# Fitting a helical minibinder to an ScsC domain protein

An arginine stands out midway along the binding site, a positive charge on a helical surface rich in leucine, alanine, glutamine and methionine. The target is the copper resistance protein ScsC N-terminal domain-containing protein from Enterobacteriaceae, and the binder is an 89-residue minibinder. All structures and binding effects described here are computed, not measured.

Target sequence: MFFIKHPFLVLTVFVTLTAPALSQAAEFTAEQKTEIGKIAEDYFIAHPEKMGEAISIYLANHPEFLVAASENLRQSQQAAAQKMKEMQDAAKKAQ

Starting binder: NSSKKKKKKKRILKKIRKTFKVLIQETGNTIDQVEDNIEEAEEDIEENGGSEPSEEYLSALYDRKEELEDTYDILVSLKDGVEKRLKKV

Co-folded model of the target and the binder:
């Protein structure tokens, strides 16, 4: 019923009262933040090259992380290769 | 000033691109090795009969191939992103 009492009105001020969406334009609800995050995630999943563009800016300022990540990848691949060799040897002995 | 910063940024991006290129090549070579190992393991099982270790090895080879292919695709996407950024710089 308070909506009926809203003369012209409303528009300007009401919008500040129940358009906390407008006065809260810089503040989203928790559900809205989740939905925004999902949209952004879906965008980057569909456009992995855009993720690469963003990461390249970060890495240009922090090249030490690329060095560390490359070393970790190589160490992980070496560990996997050693495990595969051990499994291969076990398979040969069971022959 | 601005030209010097832009030139330094471009050099760094080119090094990043090369790092991804090297990792892509290494990962591709490893995929080729794993594919060869899969073929050999399958032939060994066919000729000599399977055993628990030989079947576990073959299964691990297929799992490793899938992981390497996923890694390869990610590296290619990252390299493409760096290349697009280089065109803007």
């Amino acid at each position: 019923m308070f909506f009926i009492k809203h003369p012209f009105l409303v528009l300007t001020v009401f919008v500040t009262l129940t358009a906390p969406a407008l006065s809260q334009a810089a503040e989203f609800t928790a559900e809205q933040k989740t939905e925004i995050g999902k949209i952004a995630e879906d965008y980057f999943i569909a456009h992995p090259e855009k993720m690469g563009e963003a990461i390249s800016i970060y890495l240009a300022n922090h090249p030490e992380f690329l060095v560390a990540a490359s070393e970790n990848l190589r160490q992980s691949q070496q560990a996997a290769a050693q495990k595969m060799k051990e499994m291969q040897d076990a398979a040969k002995k069971a022959q | 000033n601005s030209s010097k910063k832009k030139k330094k940024k471009k050099r760094i991006l080119k090094k990043i691109r090369k790092t991804f290129k090297v990792l892509i090549q290494e990962t591709g070579n490893t995929i080729d090795q794993v594919e060869d190992n899969i073929e050999e393991a399958e032939e060994d099982i066919e000729e000599n009969g399977g055993s628990e270790p030989s079947e576990e090895y073959l299964s691990a080879l297929y799992d490793r191939k899938e992981e390497l292919e996923d890694t390869y695709d990610i590296l290619v996407s990252l390299k493409d992103g760096v290349e697009k950024r280089l065109k803007k710089v």

The binder meets the target with two helices. On the first, Ile16, Thr19 and Phe20 gather around target Leu66, and Glu26 forms a salt bridge with that arginine, target Arg74. The second runs from Pro53, beside target Ala90 and Ala94, to Lys88, which pairs with target Glu53. Every swap is made in the binder, and each variant is compared with the parent, the best design so far.

## 1. Position 64

The first swap is arginine 64 to leucine, on the second helix, where the arginine rests against target Ala80. It is predicted to impair binding. The variant has no reliable bound pose, so the reason is a guess: leucine may lack the reach of arginine, and hydrophobicity alone does not seem to compensate.

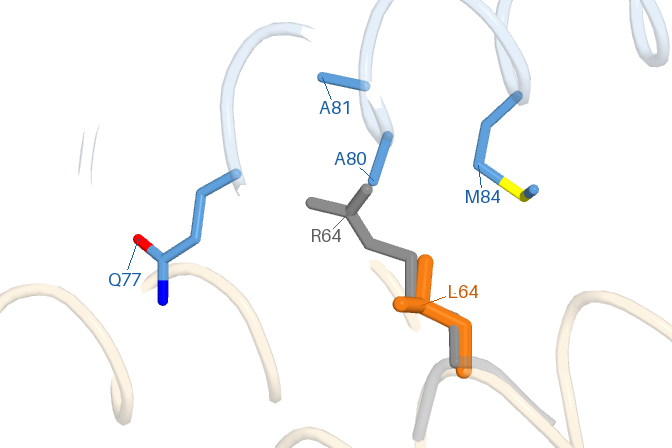
Arginine 64 to leucine, overlaid on the parent's pose, with the old side chain gray, the new one orange, and target Gln77, Ala80, Ala81 and Met84 blue. Each close-up shows one of several predicted models, with close polar atoms joined by dashes; a bond that most other predictions lack is treated as absent in the text.

## 2. Positions 57, 68 and 80

This variant combines tyrosine 57 to tryptophan, leucine 68 to phenylalanine and aspartate 80 to valine. The tyrosine lies against target Met87, Gln88 and Ala91, the leucine grazes target Gln77, and the aspartate has no steady partner. The set is computed to be strongly unfavorable, and no dependable pose emerges. A larger ring may crowd the tyrosine's site, though nothing isolates that swap.

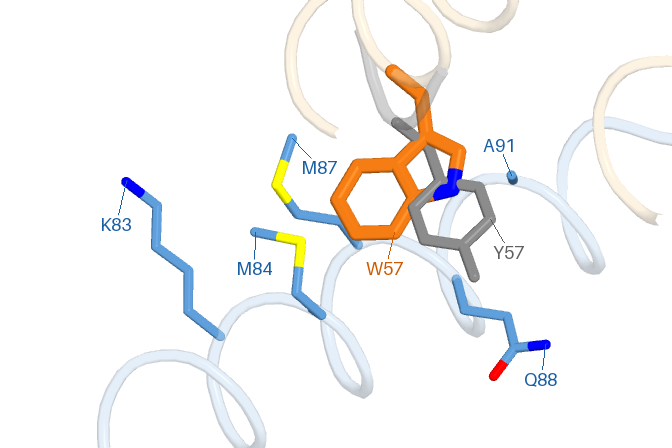
Tyrosine 57 to tryptophan, overlaid on the parent's pose near target Met87, Gln88 and Ala91.

## 3. Position 88

Swapping lysine 88 to arginine changes the salt-bridge partner of target Glu53. Predicted binding is essentially unchanged. Arginine makes the same bridge, suggesting that either positive side chain serves, and the parent keeps its lysine.

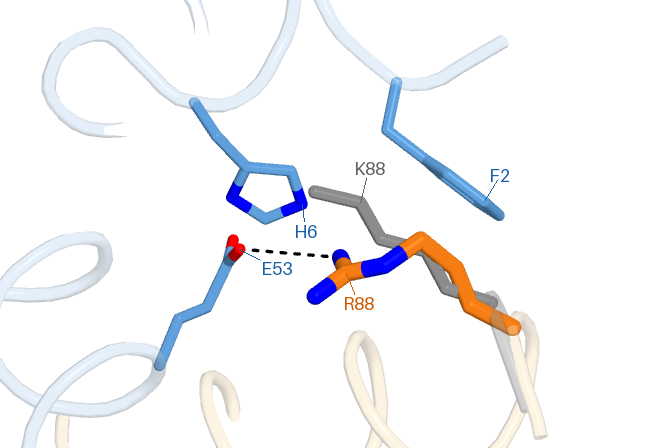
Lysine 88 to arginine, with target Phe2, His6 and Glu53.

## 4. Positions 13, 26, 60 and 78

Leucine 13 to arginine and glutamate 26 to leucine alter the partners of target Ser56 and Arg74. With them come alanine 60 to serine, against target Met84 and Met87, and leucine 78 to histidine, lightly touching target Gly52 and Ile55. By the model, this variant is far less likely to bind. Its placement is uncertain, but removing a bridging acid while making nonpolar contact residues polar is a plausible cause.

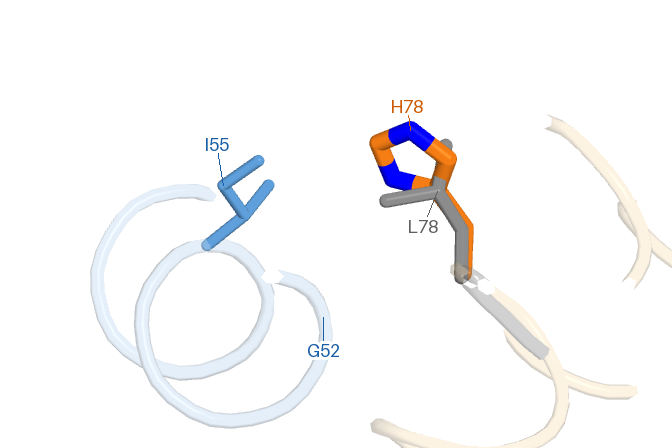
Leucine 78 to histidine, overlaid on the parent's pose beside target Gly52 and Ile55.

## 5. Positions 23, 64, 71 and 81

Here leucine 23 to isoleucine and arginine 64 to histidine change residues resting on target Leu73 and Ala80, respectively. Threonine 71 to tyrosine changes a faint contact with target Leu73, and glycine 81 to threonine another around target Gly52. The variant underperforms badly in silico. Without a trustworthy pose, the contacts cannot say why.

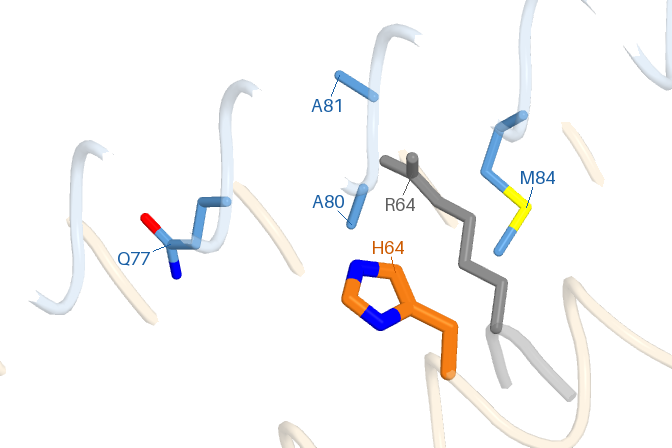
Arginine 64 to histidine, with target Gln77, Ala80, Ala81 and Met84.

## 6. Positions 26, 68 and 77

The swaps are glutamate 26 to methionine, leucine 68 to phenylalanine and serine 77 to alanine. On the target, the old residues respectively bridge to Arg74, brush Gln77 and lean on Pro48. The combination is computed to be unfavorable, with the binding geometry unresolved. Methionine cannot make glutamate's salt bridge, which may be part of the cost.

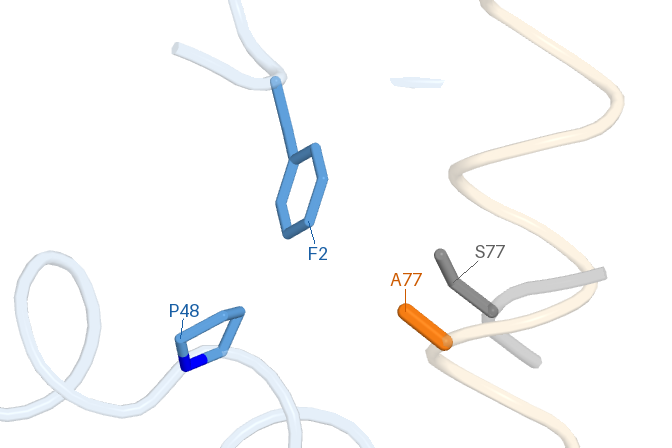
Serine 77 to alanine, with target Phe2 and Pro48.

## 7. Positions 26, 40 and 64

Glutamate 26 to tyrosine and arginine 64 to valine replace the partners of target Arg74 and Ala80, while glutamate 40 to histidine changes a residue just reaching target Gln88. Together they are predicted to impair binding severely. No clear pose results, but the missing acid and the shorter side chain at 64 could both contribute.

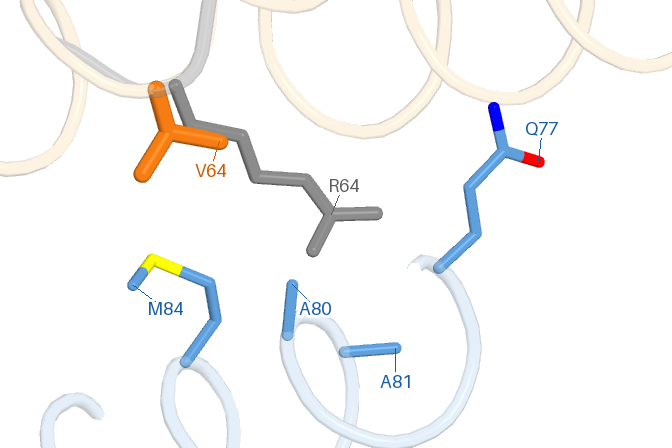
Arginine 64 to valine, overlaid on the parent's pose near target Ala80, Ala81 and Met84.

## 8. Positions 16, 53, 57 and 82

Proline 53 to aspartate and tyrosine 57 to valine affect residues covering the target between Met87 and Ala94. The variant also carries isoleucine 16 to valine, against target Leu59 and Leu66, and valine 82 to glutamine, skimming target Gly52 and Ser56. In silico it underperforms by a wide margin. The pose is unreliable, so lost nonpolar packing is only an inference.

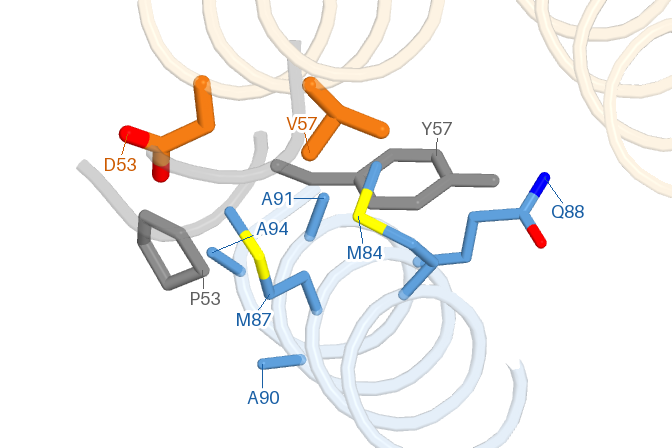
Tyrosine 57 to valine and proline 53 to aspartate, with target Met87, Gln88, Ala90, Ala91 and Ala94.

## 9. Positions 20, 27 and 64

Next come phenylalanine 20 to methionine, threonine 27 to histidine and arginine 64 to aspartate. Their respective target contacts in the parent are Leu66, Gln77 (marginally) and Ala80. The model makes this variant much less likely to bind and cannot place it with confidence. A short acid seems a poor neighbor for a nonpolar alanine, although the other swaps may share the blame.

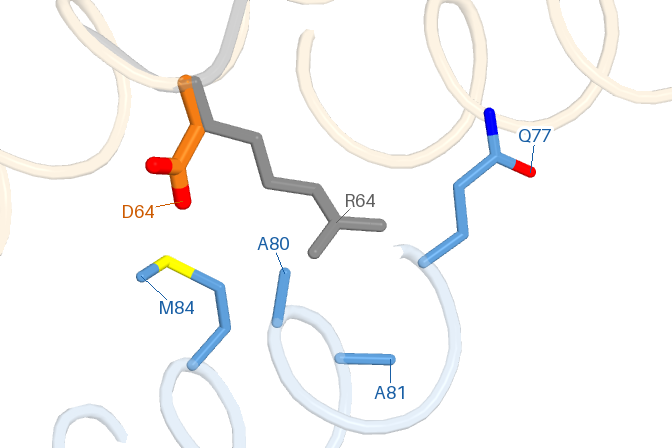
Arginine 64 to aspartate, overlaid on the parent's pose near target Ala80, Ala81 and Met84.

## 10. Positions 16, 53 and 78

Isoleucine 16 to leucine reshapes the side chain on target Leu59 and Leu66. It comes with proline 53 to aspartate, against target Ala90 and Ala94, and leucine 78 to glutamine, at the edge of target Gly52 and Ile55. The computed effect is unfavorable. No firm pose is available, but the new polar groups may suit these largely nonpolar neighbors poorly.

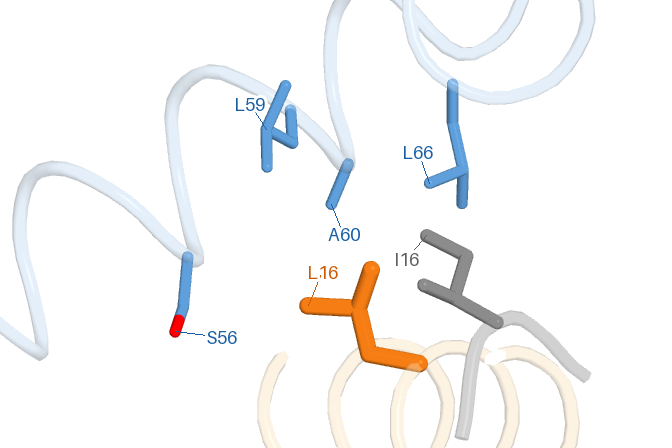
Isoleucine 16 to leucine, with target Ser56, Leu59, Ala60 and Leu66.

## 11. Positions 26, 56 and 68

Glutamate 26 to lysine reverses the charge facing target Arg74. Glutamate 56 to isoleucine and leucine 68 to glutamine alter glancing contacts with target Met87 and Gln77. These swaps are predicted to impair binding, so the starting design remains the parent. Repulsion between lysine and the target arginine is plausible, though the pose is too uncertain to show it.

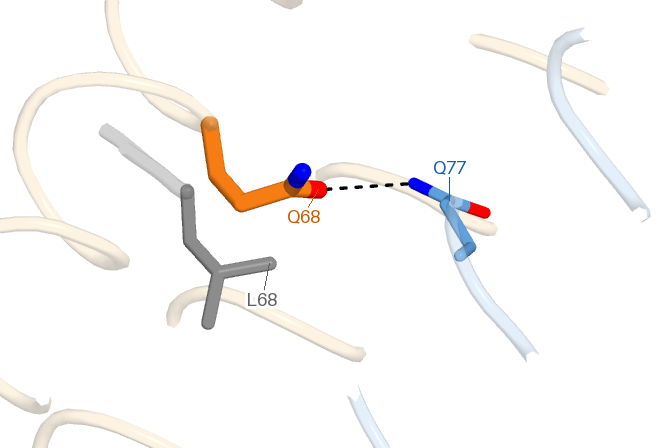
Leucine 68 to glutamine, with target Gln77.

## 12. Position 64

The only swap is arginine 64 to tryptophan, at the residue resting on target Ala80. It is predicted to improve binding greatly, and the variant becomes the parent.

The indole spreads over target Ala80, Ala81 and Met84. Its neighbors engage too: binder Tyr57 and Leu61 now meet target Met84, and binder Leu68 settles against target Gln77. Alanines leave a shallow hollow on a helix, and a broad, flat ring probably fills this one as far as the methionine. That would explain why leucine, nonpolar but smaller, gives no such benefit.

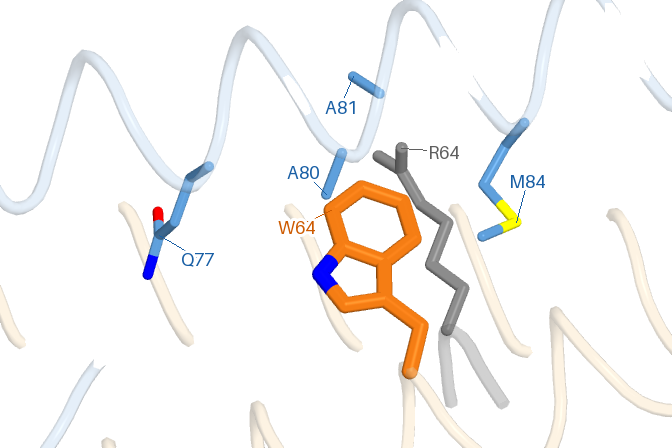
Arginine 64 to tryptophan, with target Gln77, Ala80, Ala81 and Met84.

## 13. Positions 54, 67, 71 and 82

Glutamate 67 to histidine, threonine 71 to tryptophan and valine 82 to alanine change residues that now lie against target His6, Leu73 and Ser56, respectively. Serine 54 to phenylalanine changes one grazing target Ala91. The variant heavily underperforms its parent in silico and has no convincing pose. Crowding at 71 or lost packing at 82 might be responsible.

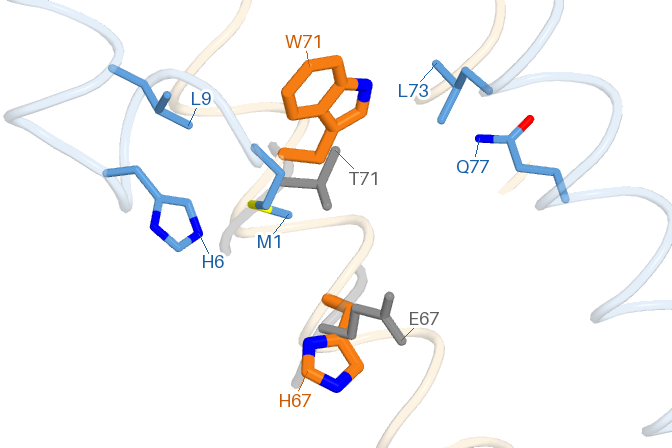
Glutamate 67 to histidine and threonine 71 to tryptophan, with target His6, Leu73 and Gln77.

## 14. Positions 23, 53 and 78

The swaps are leucine 23 to alanine, against target Ser70, Leu73 and Arg74; proline 53 to isoleucine, against target Ala90, Ala91 and Ala94; and leucine 78 to serine, against target Ile55. The result is computed to be highly unfavorable.

Binder Ile53 keeps the proline's contacts, but Ala23 only brushes target Leu73, and Ser78 only brushes target Gly52. Binder Phe20 and Thr71 also lose their packing on target Leu66 and Leu73. Trimming the leucines appears to loosen the surrounding interface.

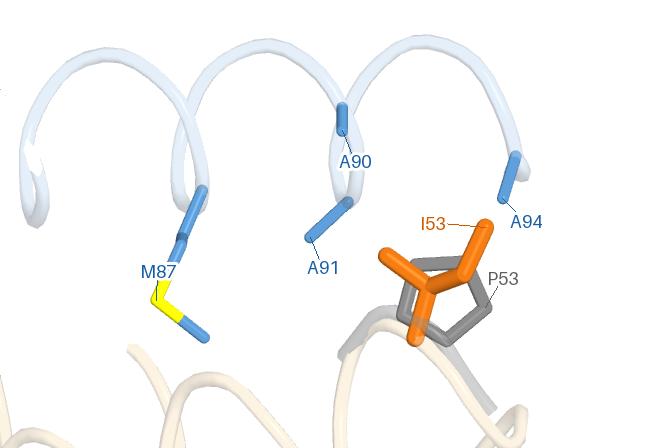
Proline 53 to isoleucine, with target Met87, Ala90, Ala91 and Ala94.

## 15. Positions 23, 26 and 81

Leucine 23 to tyrosine changes the residue on target Ser70, Leu73 and Arg74, and glutamate 26 to aspartate shortens that arginine's salt-bridge partner. Glycine 81 to glutamate adds a side chain where contact around target Gly52 is slight. Binding is far less likely, by the model.

Binder Tyr23 retains only target Ser70, Asp26 has no steady contact, and Glu81 remains peripheral. Binder Leu13 gains target Ala60, but Thr27, Tyr57 and Val82 lose contacts with target Gln77, Met84 and Ser56. Aspartate seems too short for the bridge, and tyrosine may fit the leucine's site poorly.

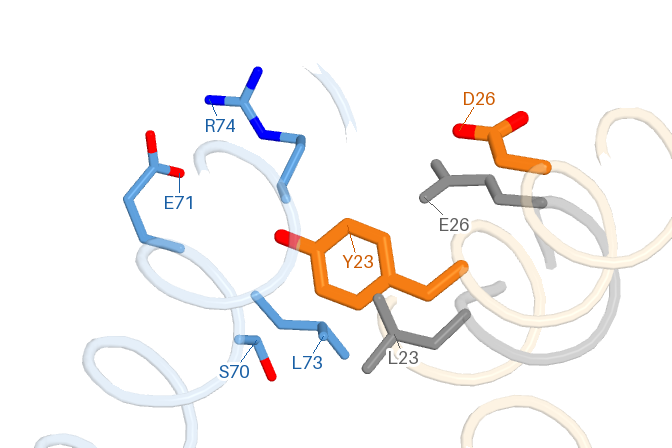
Leucine 23 to tyrosine and glutamate 26 to aspartate, with target Ser70, Leu73 and Arg74.

## 16. Positions 54, 64 and 81

Tryptophan 64 to glutamate replaces the ring over target Ala80, Ala81 and Met84. Serine 54 to tryptophan and glycine 81 to lysine alter light contacts near target Ala91 and Gly52. The set is predicted to impair binding sharply, leaving no credible pose. Losing the indole is the likeliest cause, given its effect alone in variant 12.

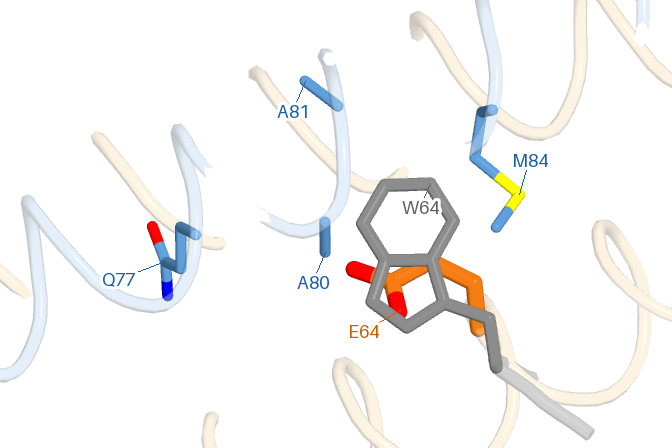
Tryptophan 64 to glutamate, with target Gln77, Ala80, Ala81 and Met84.

## 17. Positions 12, 20, 22 and 48

Isoleucine 12 to lysine and phenylalanine 20 to tyrosine change residues resting on target Ala60 and Leu66. Valine 22 to glutamate and asparagine 48 to tyrosine change ones just reaching target Arg74 and Gln95. This variant outperforms the parent in silico, and all four swaps carry forward.

Binder Glu22 forms a salt bridge with target Arg74, and Tyr48 lies against target Gln95. Binder Lys12 stays on target Ala60 and hydrogen bonds to its backbone, whereas Tyr20 only skims target Ile55, Leu59 and Leu66. Farther along, binder Glu40 and Asp44 gain bridges to target Lys92, and Asp44 hydrogen bonds to target Gln95. The added polar pairing probably helps, but no single swap can take the credit.

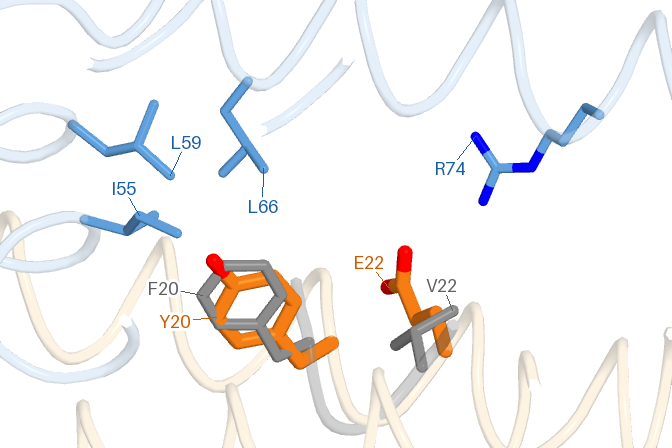
Phenylalanine 20 to tyrosine and valine 22 to glutamate, with target Ile55, Leu59, Leu66 and Arg74.

## 18. Positions 40, 44, 71 and 85

Glutamate 40 to threonine and aspartate 44 to glutamine replace the acids paired with target Lys92. Threonine 71 to tyrosine and arginine 85 to tyrosine alter contacts with target Leu73 and Ile57. The combination is computed to be very unfavorable, and its pose is doubtful. Neutral side chains cannot keep those salt bridges, and a ring at 71 may again be too bulky.

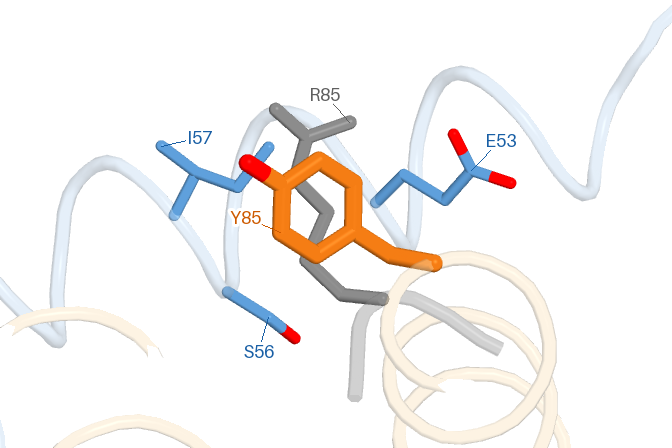
Arginine 85 to tyrosine, with target Glu53, Ser56 and Ile57.

## 19. Positions 19, 81 and 85

Threonine 19 to isoleucine and arginine 85 to valine change residues lying on target Leu66 and Ile57. Glycine 81 to aspartate changes one lightly touching target Gly52, Glu53 and Ser56. By the model, the variant is more likely to bind, and it becomes the parent.

Binder Ile19 stays on target Leu66, Asp81 rests against target Gly52, and Val85 meets target Glu53 and Ile57. Binder Lys12 gains a hydrogen bond to target Asn61 and Ile16 reaches target Ser56, while binder Leu75 and Val82 lose their packing on target Leu73 and Ser56. Better nonpolar matches at 19 and 85 may explain the gain, though the swaps are not tested separately.

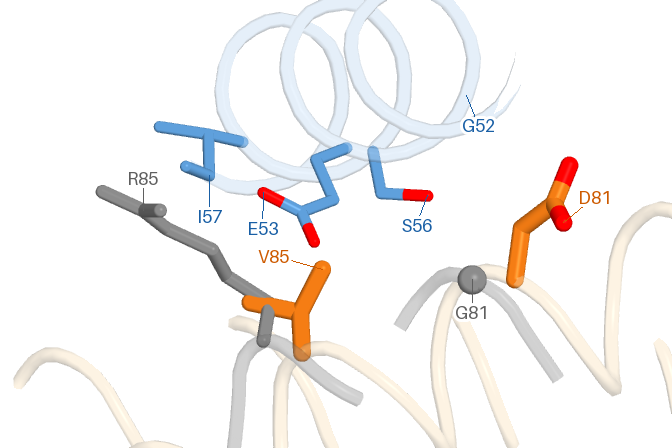
Arginine 85 to valine and glycine 81 to aspartate, with target Gly52, Glu53, Ser56 and Ile57.

## The resulting design

Variant 19 is the best overall: it far outperforms the start in silico, and its interface is predicted with confidence. It carries Trp64 from variant 12; Lys12, Tyr20, Glu22 and Tyr48 from variant 17; and its own Ile19, Asp81 and Val85.

Final sequence: NSSKKKKKKKRKLKKIRKIYKELIQETGNTIDQVEDNIEEAEEDIEEYGGSEPSEEYLSALYDWKEELEDTYDILVSLKDDVEKVLKKV

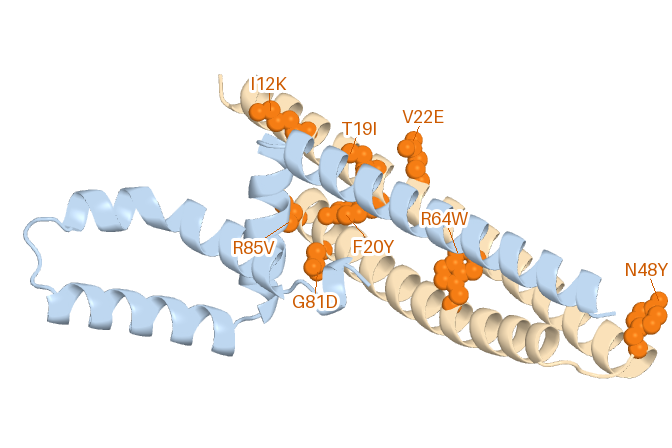
The final complex, with the target pale blue, the binder pale orange, and side chains that differ from the start as orange spheres.

## What this target wants from a binder

The predictions most clearly favor tryptophan at binder position 64, covering target Ala80, Ala81 and Met84, with binder Tyr57, Ala60 and Leu61 gathered around the same methionine. This is the only gain traced to a single swap, so most other preferences are more tentative.

The favored designs keep aliphatic side chains at binder positions 16 and 23, against target Leu66 and Leu73, and an aromatic ring at 20. The best adds branched nonpolar residues at 19 and 85. Complementary charges accompany this packing: glutamates at 22 and 26 for target Arg74, acids at 40 and 44 for target Lys92, and lysine or arginine at 88 for target Glu53. Binder Lys12 and Thr27 supply hydrogen bonds to target Asn61 and Gln77.

The predictions disfavor the smaller side chains tried at binder position 64. They also disfavor combinations that shorten, neutralize or reverse binder Glu26, replace Leu23 or Tyr57, make Leu78 polar, or put a large ring at 71.